# Nanobody substitutions at the surface of an HxlR-type protein

The target was an HxlR-type helix-turn-helix domain-containing protein from Bacteroidota.

Target sequence: MKQIERRSDCPISLSLDIFGDKWTLLILRDFIFFNNRHFNELVTVEKISTNILADRLNRLLENDIVKKEVDRNNKSSYLYSLTEKGIDLIPIVIEIYKWGANNIDGNNANSEFKNEVNSNFNKVTSEIVDRIKTTHNNVYKT

Starting nanobody: EVQLVESGGGVVQPGGSLRLSCAASGFTLRFKTIYWYRQAAGIERELIASIIPFGAPDYVDSVKGRFTISRDNSENTMYLQMNSLRAEDTGLYYCAAAEKATPGPNPEKYIDYWGQGTLVTVSS

A model of the two together, with the target as the first chain:
Amino acid sequence: MKQIERRSDCPISLSLDIFGDKWTLLILRDFIFFNNRHFNELVTVEKISTNILADRLNRLLENDIVKKEVDRNNKSSYLYSLTEKGIDLIPIVIEIYKWGANNIDGNNANSEFKNEVNSNFNKVTSEIVDRIKTTHNNVYKT
Amino acid sequence: EVQLVESGGGVVQPGGSLRLSCAASGFTLRFKTIYWYRQAAGIERELIASIIPFGAPDYVDSVKGRFTISRDNSENTMYLQMNSLRAEDTGLYYCAAAEKATPGPNPEKYIDYWGQGTLVTVSS
Repeated sequence: MKQIERRSDCPISLSLDIFGDKWTLLILRDFIFFNNRHFNELVTVEKISTNILADRLNRLLENDIVKKEVDRNNKSSYLYSLTEKGIDLIPIVIEIYKWGANNIDGNNANSEFKNEVNSNFNKVTSEIVDRIKTTHNNVYKT
Repeated sequence: EVQLVESGGGVVQPGGSLRLSCAASGFTLRFKTIYWYRQAAGIERELIASIIPFGAPDYVDSVKGRFTISRDNSENTMYLQMNSLRAEDTGLYYCAAAEKATPGPNPEKYIDYWGQGTLVTVSS
């Protein structure tokens, strides 16, 4: 197994080695906020290249943040989902949204959701986690 | 019983206003993408307005500035406020909702829930 050179042993630095780029964070956004689960649905707004998407998804798969299964409703395609380790990233992605909505001019944040994230962060986060877990269960149950 | 039910359609004069309502039952609109479509006689149904759950509303050019899409999550209802109505706005108006926020280039085929439609007639 090829070892990847570490910049440092700092937990922040180690985390950035996995998801510290715009494409990886936007892939996570799509799983969390947009409920996109197929390769051809991911990060289409920002027009990610197929090569970059495949590379970043493989990194997420290798780190057990995302899992991949054959889509039972279309066996020629794959369905991607957040793992329990991946679900732990949901609060981080919501904090990015919160910071961007509050601090960057010309953003398109939904005003009601922005208010909820600002005043009831833990409740909103729990609701999103529950939605993701519910969606995950529905995909894998028969 | 999972359904979307439109109401508020009717006959109105050019320049008038109508507010359409669409109530969801059997599922929640929260965190879903919501849509309004319209279909004039003899043409295919067209998307006119949408909101993804975390973003601002989006509109086709022909209704921008005249129509406003909104939702009330506490009443599990979406709305379309239509102002400055024109004869070409006549048609059957459908509400719709989807689990996905950004389905592929044709969102209609990825819509999970459709209303039955409410008729809006703009005539003098």

The site was largely helical, combining hydrophobic target residues such as Phe33, Phe34, Tyr97, Phe113 and Ile128 with the charged Glu41, Glu116, Glu127 and Arg131. Target loops contributed Asn35, Asn36, Asn108 and Asn110. The nanobody met this surface with its binding loops, CDR1, CDR2 and CDR3, numbered here sequentially along the chain.

Each design was made from, and compared with, the best one so far, called the template. All structures and binding effects were computed rather than measured, so they may be mistaken.

## Phe31→Arg

In CDR1, Phe31 lay against target Glu127, Ile128 and Arg131, and its backbone hydrogen-bonded to Arg131. Arginine here was predicted to be very harmful. The complex could no longer be modelled reliably, perhaps because a positive charge had replaced a ring beside the target's own arginine.

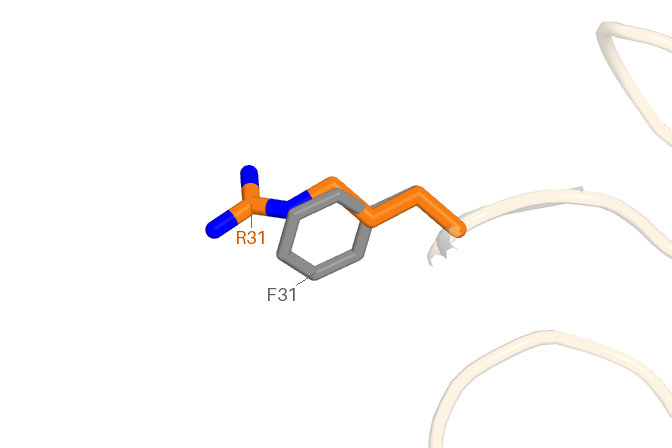
Phe31→Arg, old side chain gray and new orange, with the old binder laid onto the new pose and no target residue (otherwise blue) near enough to draw. Only one of the repeated predictions is pictured each time, with dashes for its possible hydrogen bonds; the description keeps to bonds found in a majority of the models.

## Phe54→Gly

Phe54 of CDR2 nestled among target Phe33, Tyr97 and Phe113, with backbone hydrogen bonds to Tyr97 and Asn110. Substituting glycine was expected to reduce affinity sharply. No trustworthy pose emerged, and the likeliest cause was the loss of a side chain that filled this aromatic pocket.

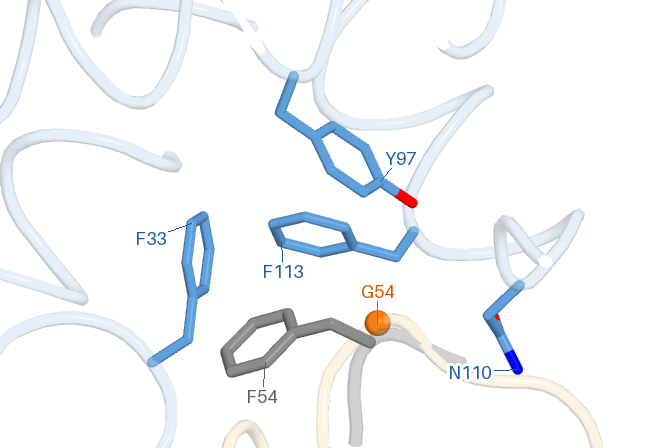
Phe54→Gly with target Phe33, Tyr97, Asn110 and Phe113.

## Lys100→Tyr

Lys100 in CDR3 rested against target Glu41 and formed a salt bridge with it. The tyrosine design had far lower predicted affinity, and its placement on the target was uncertain. Either the missing charge or the bulky, rigid ring could have been responsible.

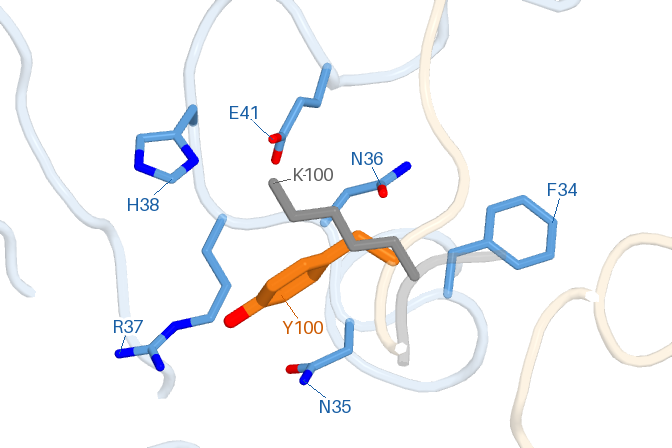
Lys100→Tyr with target Phe34, Asn35, Asn36, Arg37, His38 and Glu41.

## Phe54→Asp

Aspartate replaced the binder ring that sat among target Phe33, Tyr97 and Phe113. The substitution was predicted to be severely harmful and left no dependable binding mode. Burying a carboxylate among aromatic rings would probably cost it its water without offering a countercharge.

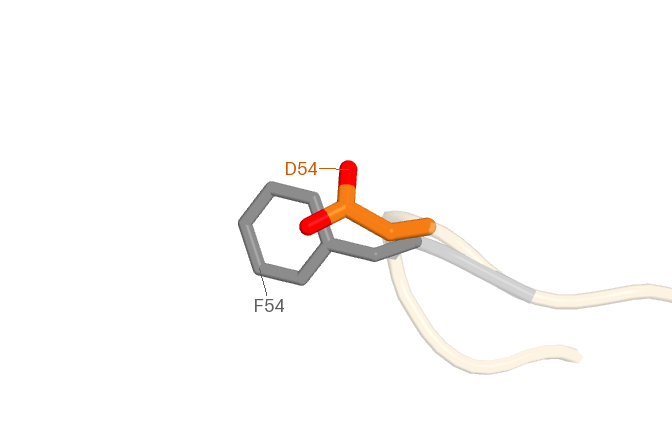
Phe54→Asp, with the old binder overlaid on the new pose and no target residue within drawing distance.

## Glu99→Arg

Glu99 of CDR3 hydrogen-bonded to target Arg131 through its backbone. Reversing its charge was expected to reduce affinity greatly, and the binder could not be placed with confidence. A backbone contact alone did not explain this, although repulsion from Arg131 or a disturbed loop might have.

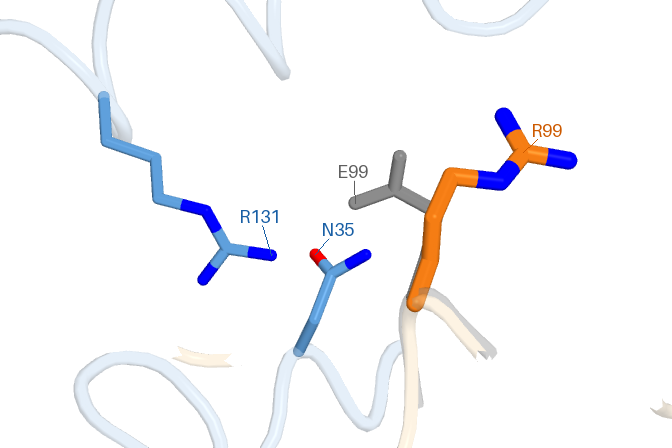
Glu99→Arg with target Asn35 and Arg131.

## Phe54→Ile

This design put a branched aliphatic side chain where binder Phe54 had met target Phe33, Tyr97 and Phe113. It was expected to enhance affinity substantially and became the template. Ile54 kept those contacts and the backbone hydrogen bonds to Tyr97 and Asn110, while also reaching target Phe34. Its shape apparently suited the pocket better than a flat ring.

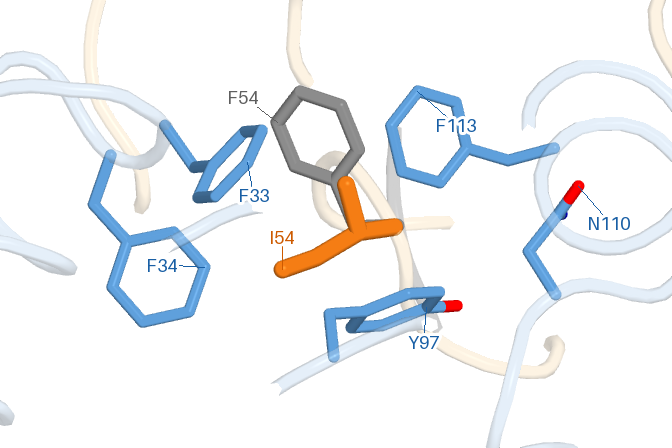
Phe54→Ile with target Phe33, Phe34, Tyr97, Asn110 and Phe113.

## Ala101→Ser

Ala101 in CDR3 touched target Phe34, and their backbones shared a hydrogen bond. Serine was predicted to be harmless but no improvement, so alanine stayed. Ser101 made the same contacts, suggesting that either small side chain allowed the backbones to pair.

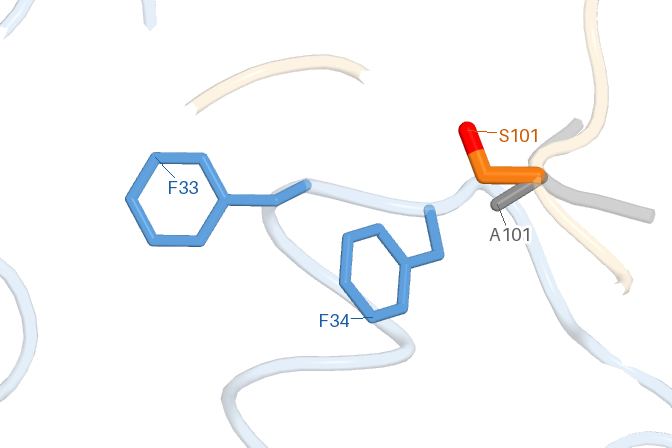
Ala101→Ser with target Phe33 and Phe34.

## Lys32→Ala

Lys32 of CDR1 had no persistent contact with the target. Trimming it to alanine was predicted to be harmful. Ala32 made no lasting contact either, but binder Phe31 lost its packing against target Phe113, while binder Pro53 came against target Phe34. The lysine may have acted indirectly, by positioning the loops or complementing the site's negative charge.

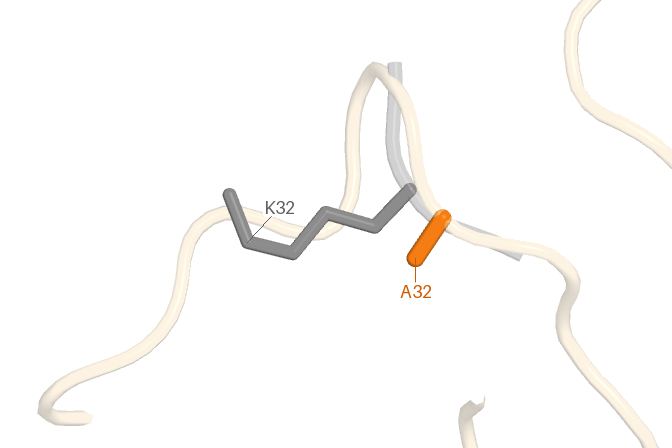
Lys32→Ala, with no target residue close enough to draw.

## Phe31→Leu

In the Ile54 template, binder Phe31 lay across target Phe113, Ile128 and Arg131. Leucine was expected to reduce affinity and was not kept. It retained only the contact with Arg131, so hydrophobicity alone seemed insufficient without the reach and breadth of the ring.

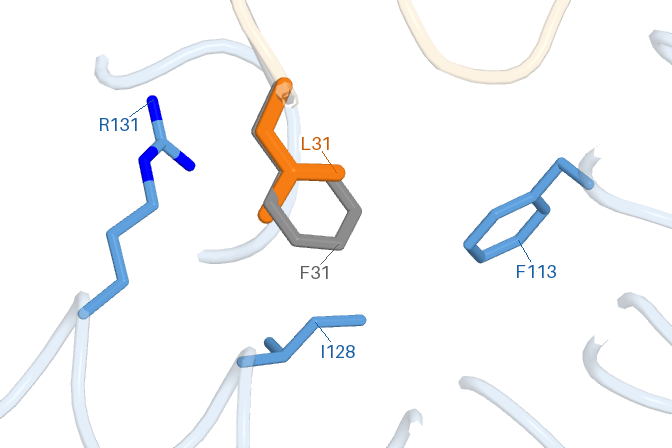
Phe31→Leu with target Phe113, Ile128 and Arg131.

## Arg30→Ser

Arg30 in CDR1 formed salt bridges with target Glu116 and Glu127. A large reduction in affinity was predicted for serine, which found no stable partner on the target. A short, neutral side chain presumably could neither span these carboxylates nor offset their charge.

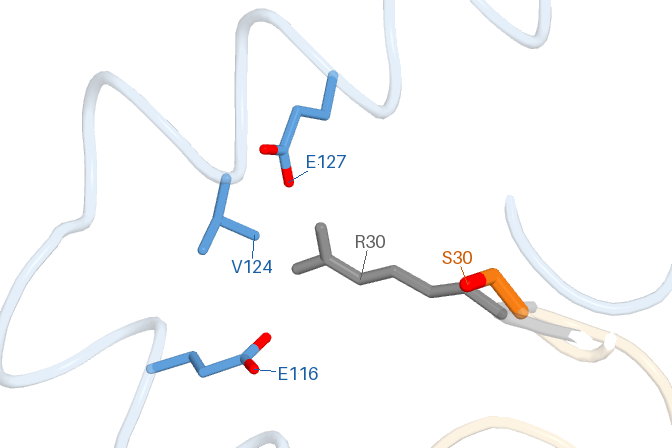
Arg30→Ser with target Glu116, Val124 and Glu127.

## Pro103→Phe

Pro103 of CDR3 only grazed target Thr44. Phenylalanine was predicted to be helpful and joined Ile54 in the template. The new ring settled against target Phe34 and Val45, and the backbone of binder Ala101 gained a hydrogen bond to target Asn36. Covering more hydrophobic surface probably helped, and removing proline may also have let the loop adjust.

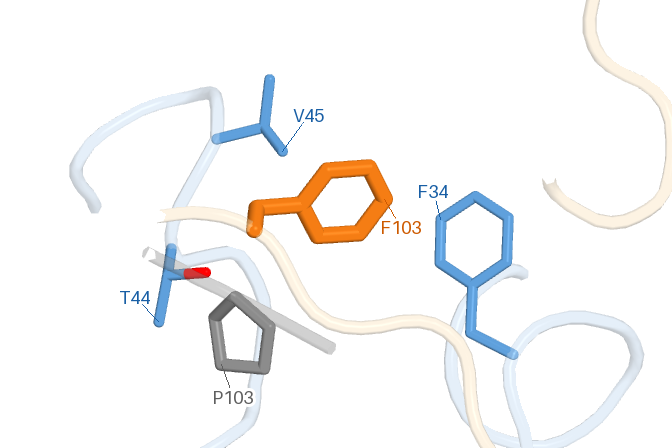
Pro103→Phe with target Phe34, Thr44 and Val45.

## Gly55→Leu

Gly55 in CDR2 offered just a backbone hydrogen bond to target Asn110. Adding a leucine side chain was expected to enhance affinity, and this substitution was also carried forward. Leu55 preserved the hydrogen bond and leaned on target Phe34, likely burying more of a ring already bordered by binder Ile52, Ile54, Ala101 and Phe103.

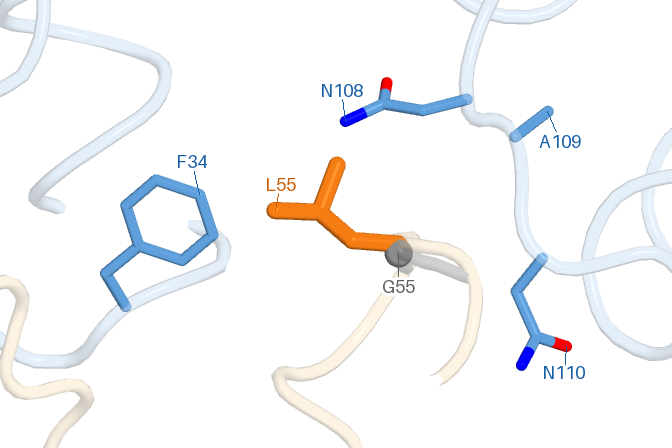
Gly55→Leu with target Phe34, Asn108, Ala109 and Asn110.

## Phe31→Lys

Lysine took the place of the CDR1 ring that covered target Phe113, Ile128 and Arg131. This was predicted to be very harmful. Lys31 merely brushed Arg131, and over in CDR2, Leu55 lost contact with target Phe34. As with arginine, lost packing and a positive charge near Arg131 were plausible causes.

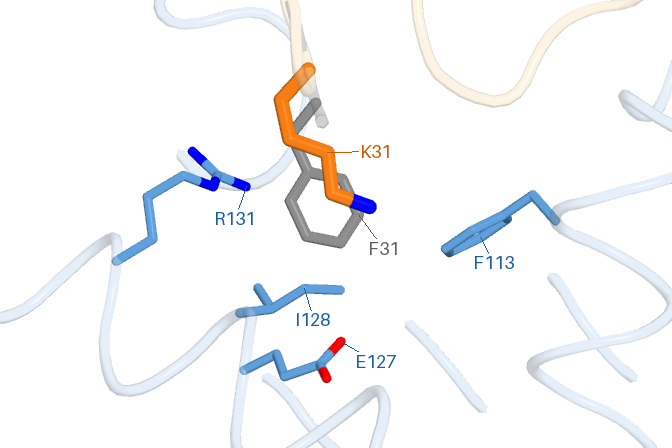
Phe31→Lys with target Phe113, Glu127, Ile128 and Arg131.

## Ile54→Gly

Binder Ile54 filled the space between target Phe33, Phe34, Tyr97 and Phe113. Removing its side chain was expected to reduce affinity, so isoleucine stayed. Gly54 kept the backbone hydrogen bonds to Tyr97 and Asn110 but none of the packing, while binder Phe31 picked up target Glu127. The penalty was milder than for Phe54→Gly, possibly because Leu55 and Phe103 now helped hold the pose.

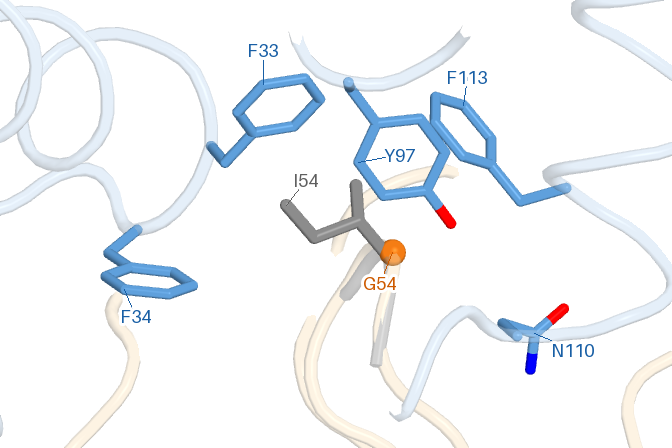
Ile54→Gly with target Phe33, Phe34, Tyr97, Asn110 and Phe113.

## Lys100→Gln

In this template, binder Lys100 lay against target Asn35 and Glu41, salt-bridging the latter. Glutamine was predicted to be harmless, with no clear gain, and lysine was retained. Gln100 stayed against Asn35 and exchanged the Glu41 interaction for a hydrogen bond to target Asn36. The charge thus seemed dispensable here, hinting that tyrosine's difficulty had been its shape, although that was tested in an earlier template.

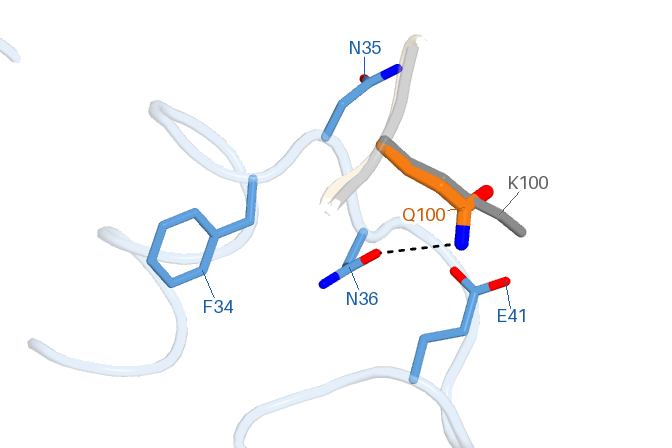
Lys100→Gln with target Phe34, Asn35, Asn36 and Glu41.

## Phe54→Ile, Gly55→Leu and Pro103→Phe together

Best design overall: EVQLVESGGGVVQPGGSLRLSCAASGFTLRFKTIYWYRQAAGIERELIASIIPILAPDYVDSVKGRFTISRDNSENTMYLQMNSLRAEDTGLYYCAAAEKATFGPNPEKYIDYWGQGTLVTVSS

With these substitutions, the nanobody was expected to bind far more strongly than the starting design, and its interface was modelled with confidence.

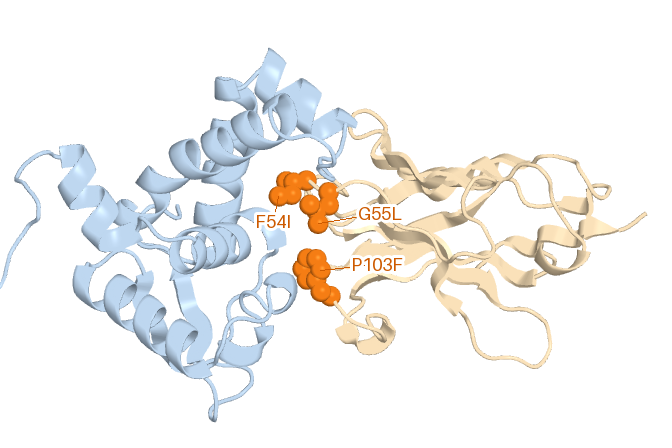
The whole final complex, target pale blue and binder pale orange, with side chains that differ from the start as orange spheres.

## What this target wanted from a binder

The predictions favored hydrophobic coverage of target Phe34 and the neighboring aromatic pocket. On the binder, that meant isoleucine at 54, leucine at 55 and phenylalanine at 103, with a small residue at 101 where the backbones paired. In CDR1, they favored phenylalanine at 31 to span target Phe113, Ile128 and Arg131, and arginine at 30 to bridge target Glu116 and Glu127. Binder position 100 accepted a flexible polar side chain, either lysine or glutamine.

The predictions argued against glycine or aspartate at binder position 54, leucine or especially a positive charge at 31, serine at 30, arginine at 99 and tyrosine at 100. They also favored keeping binder Lys32, even though it made no steady contact with the target.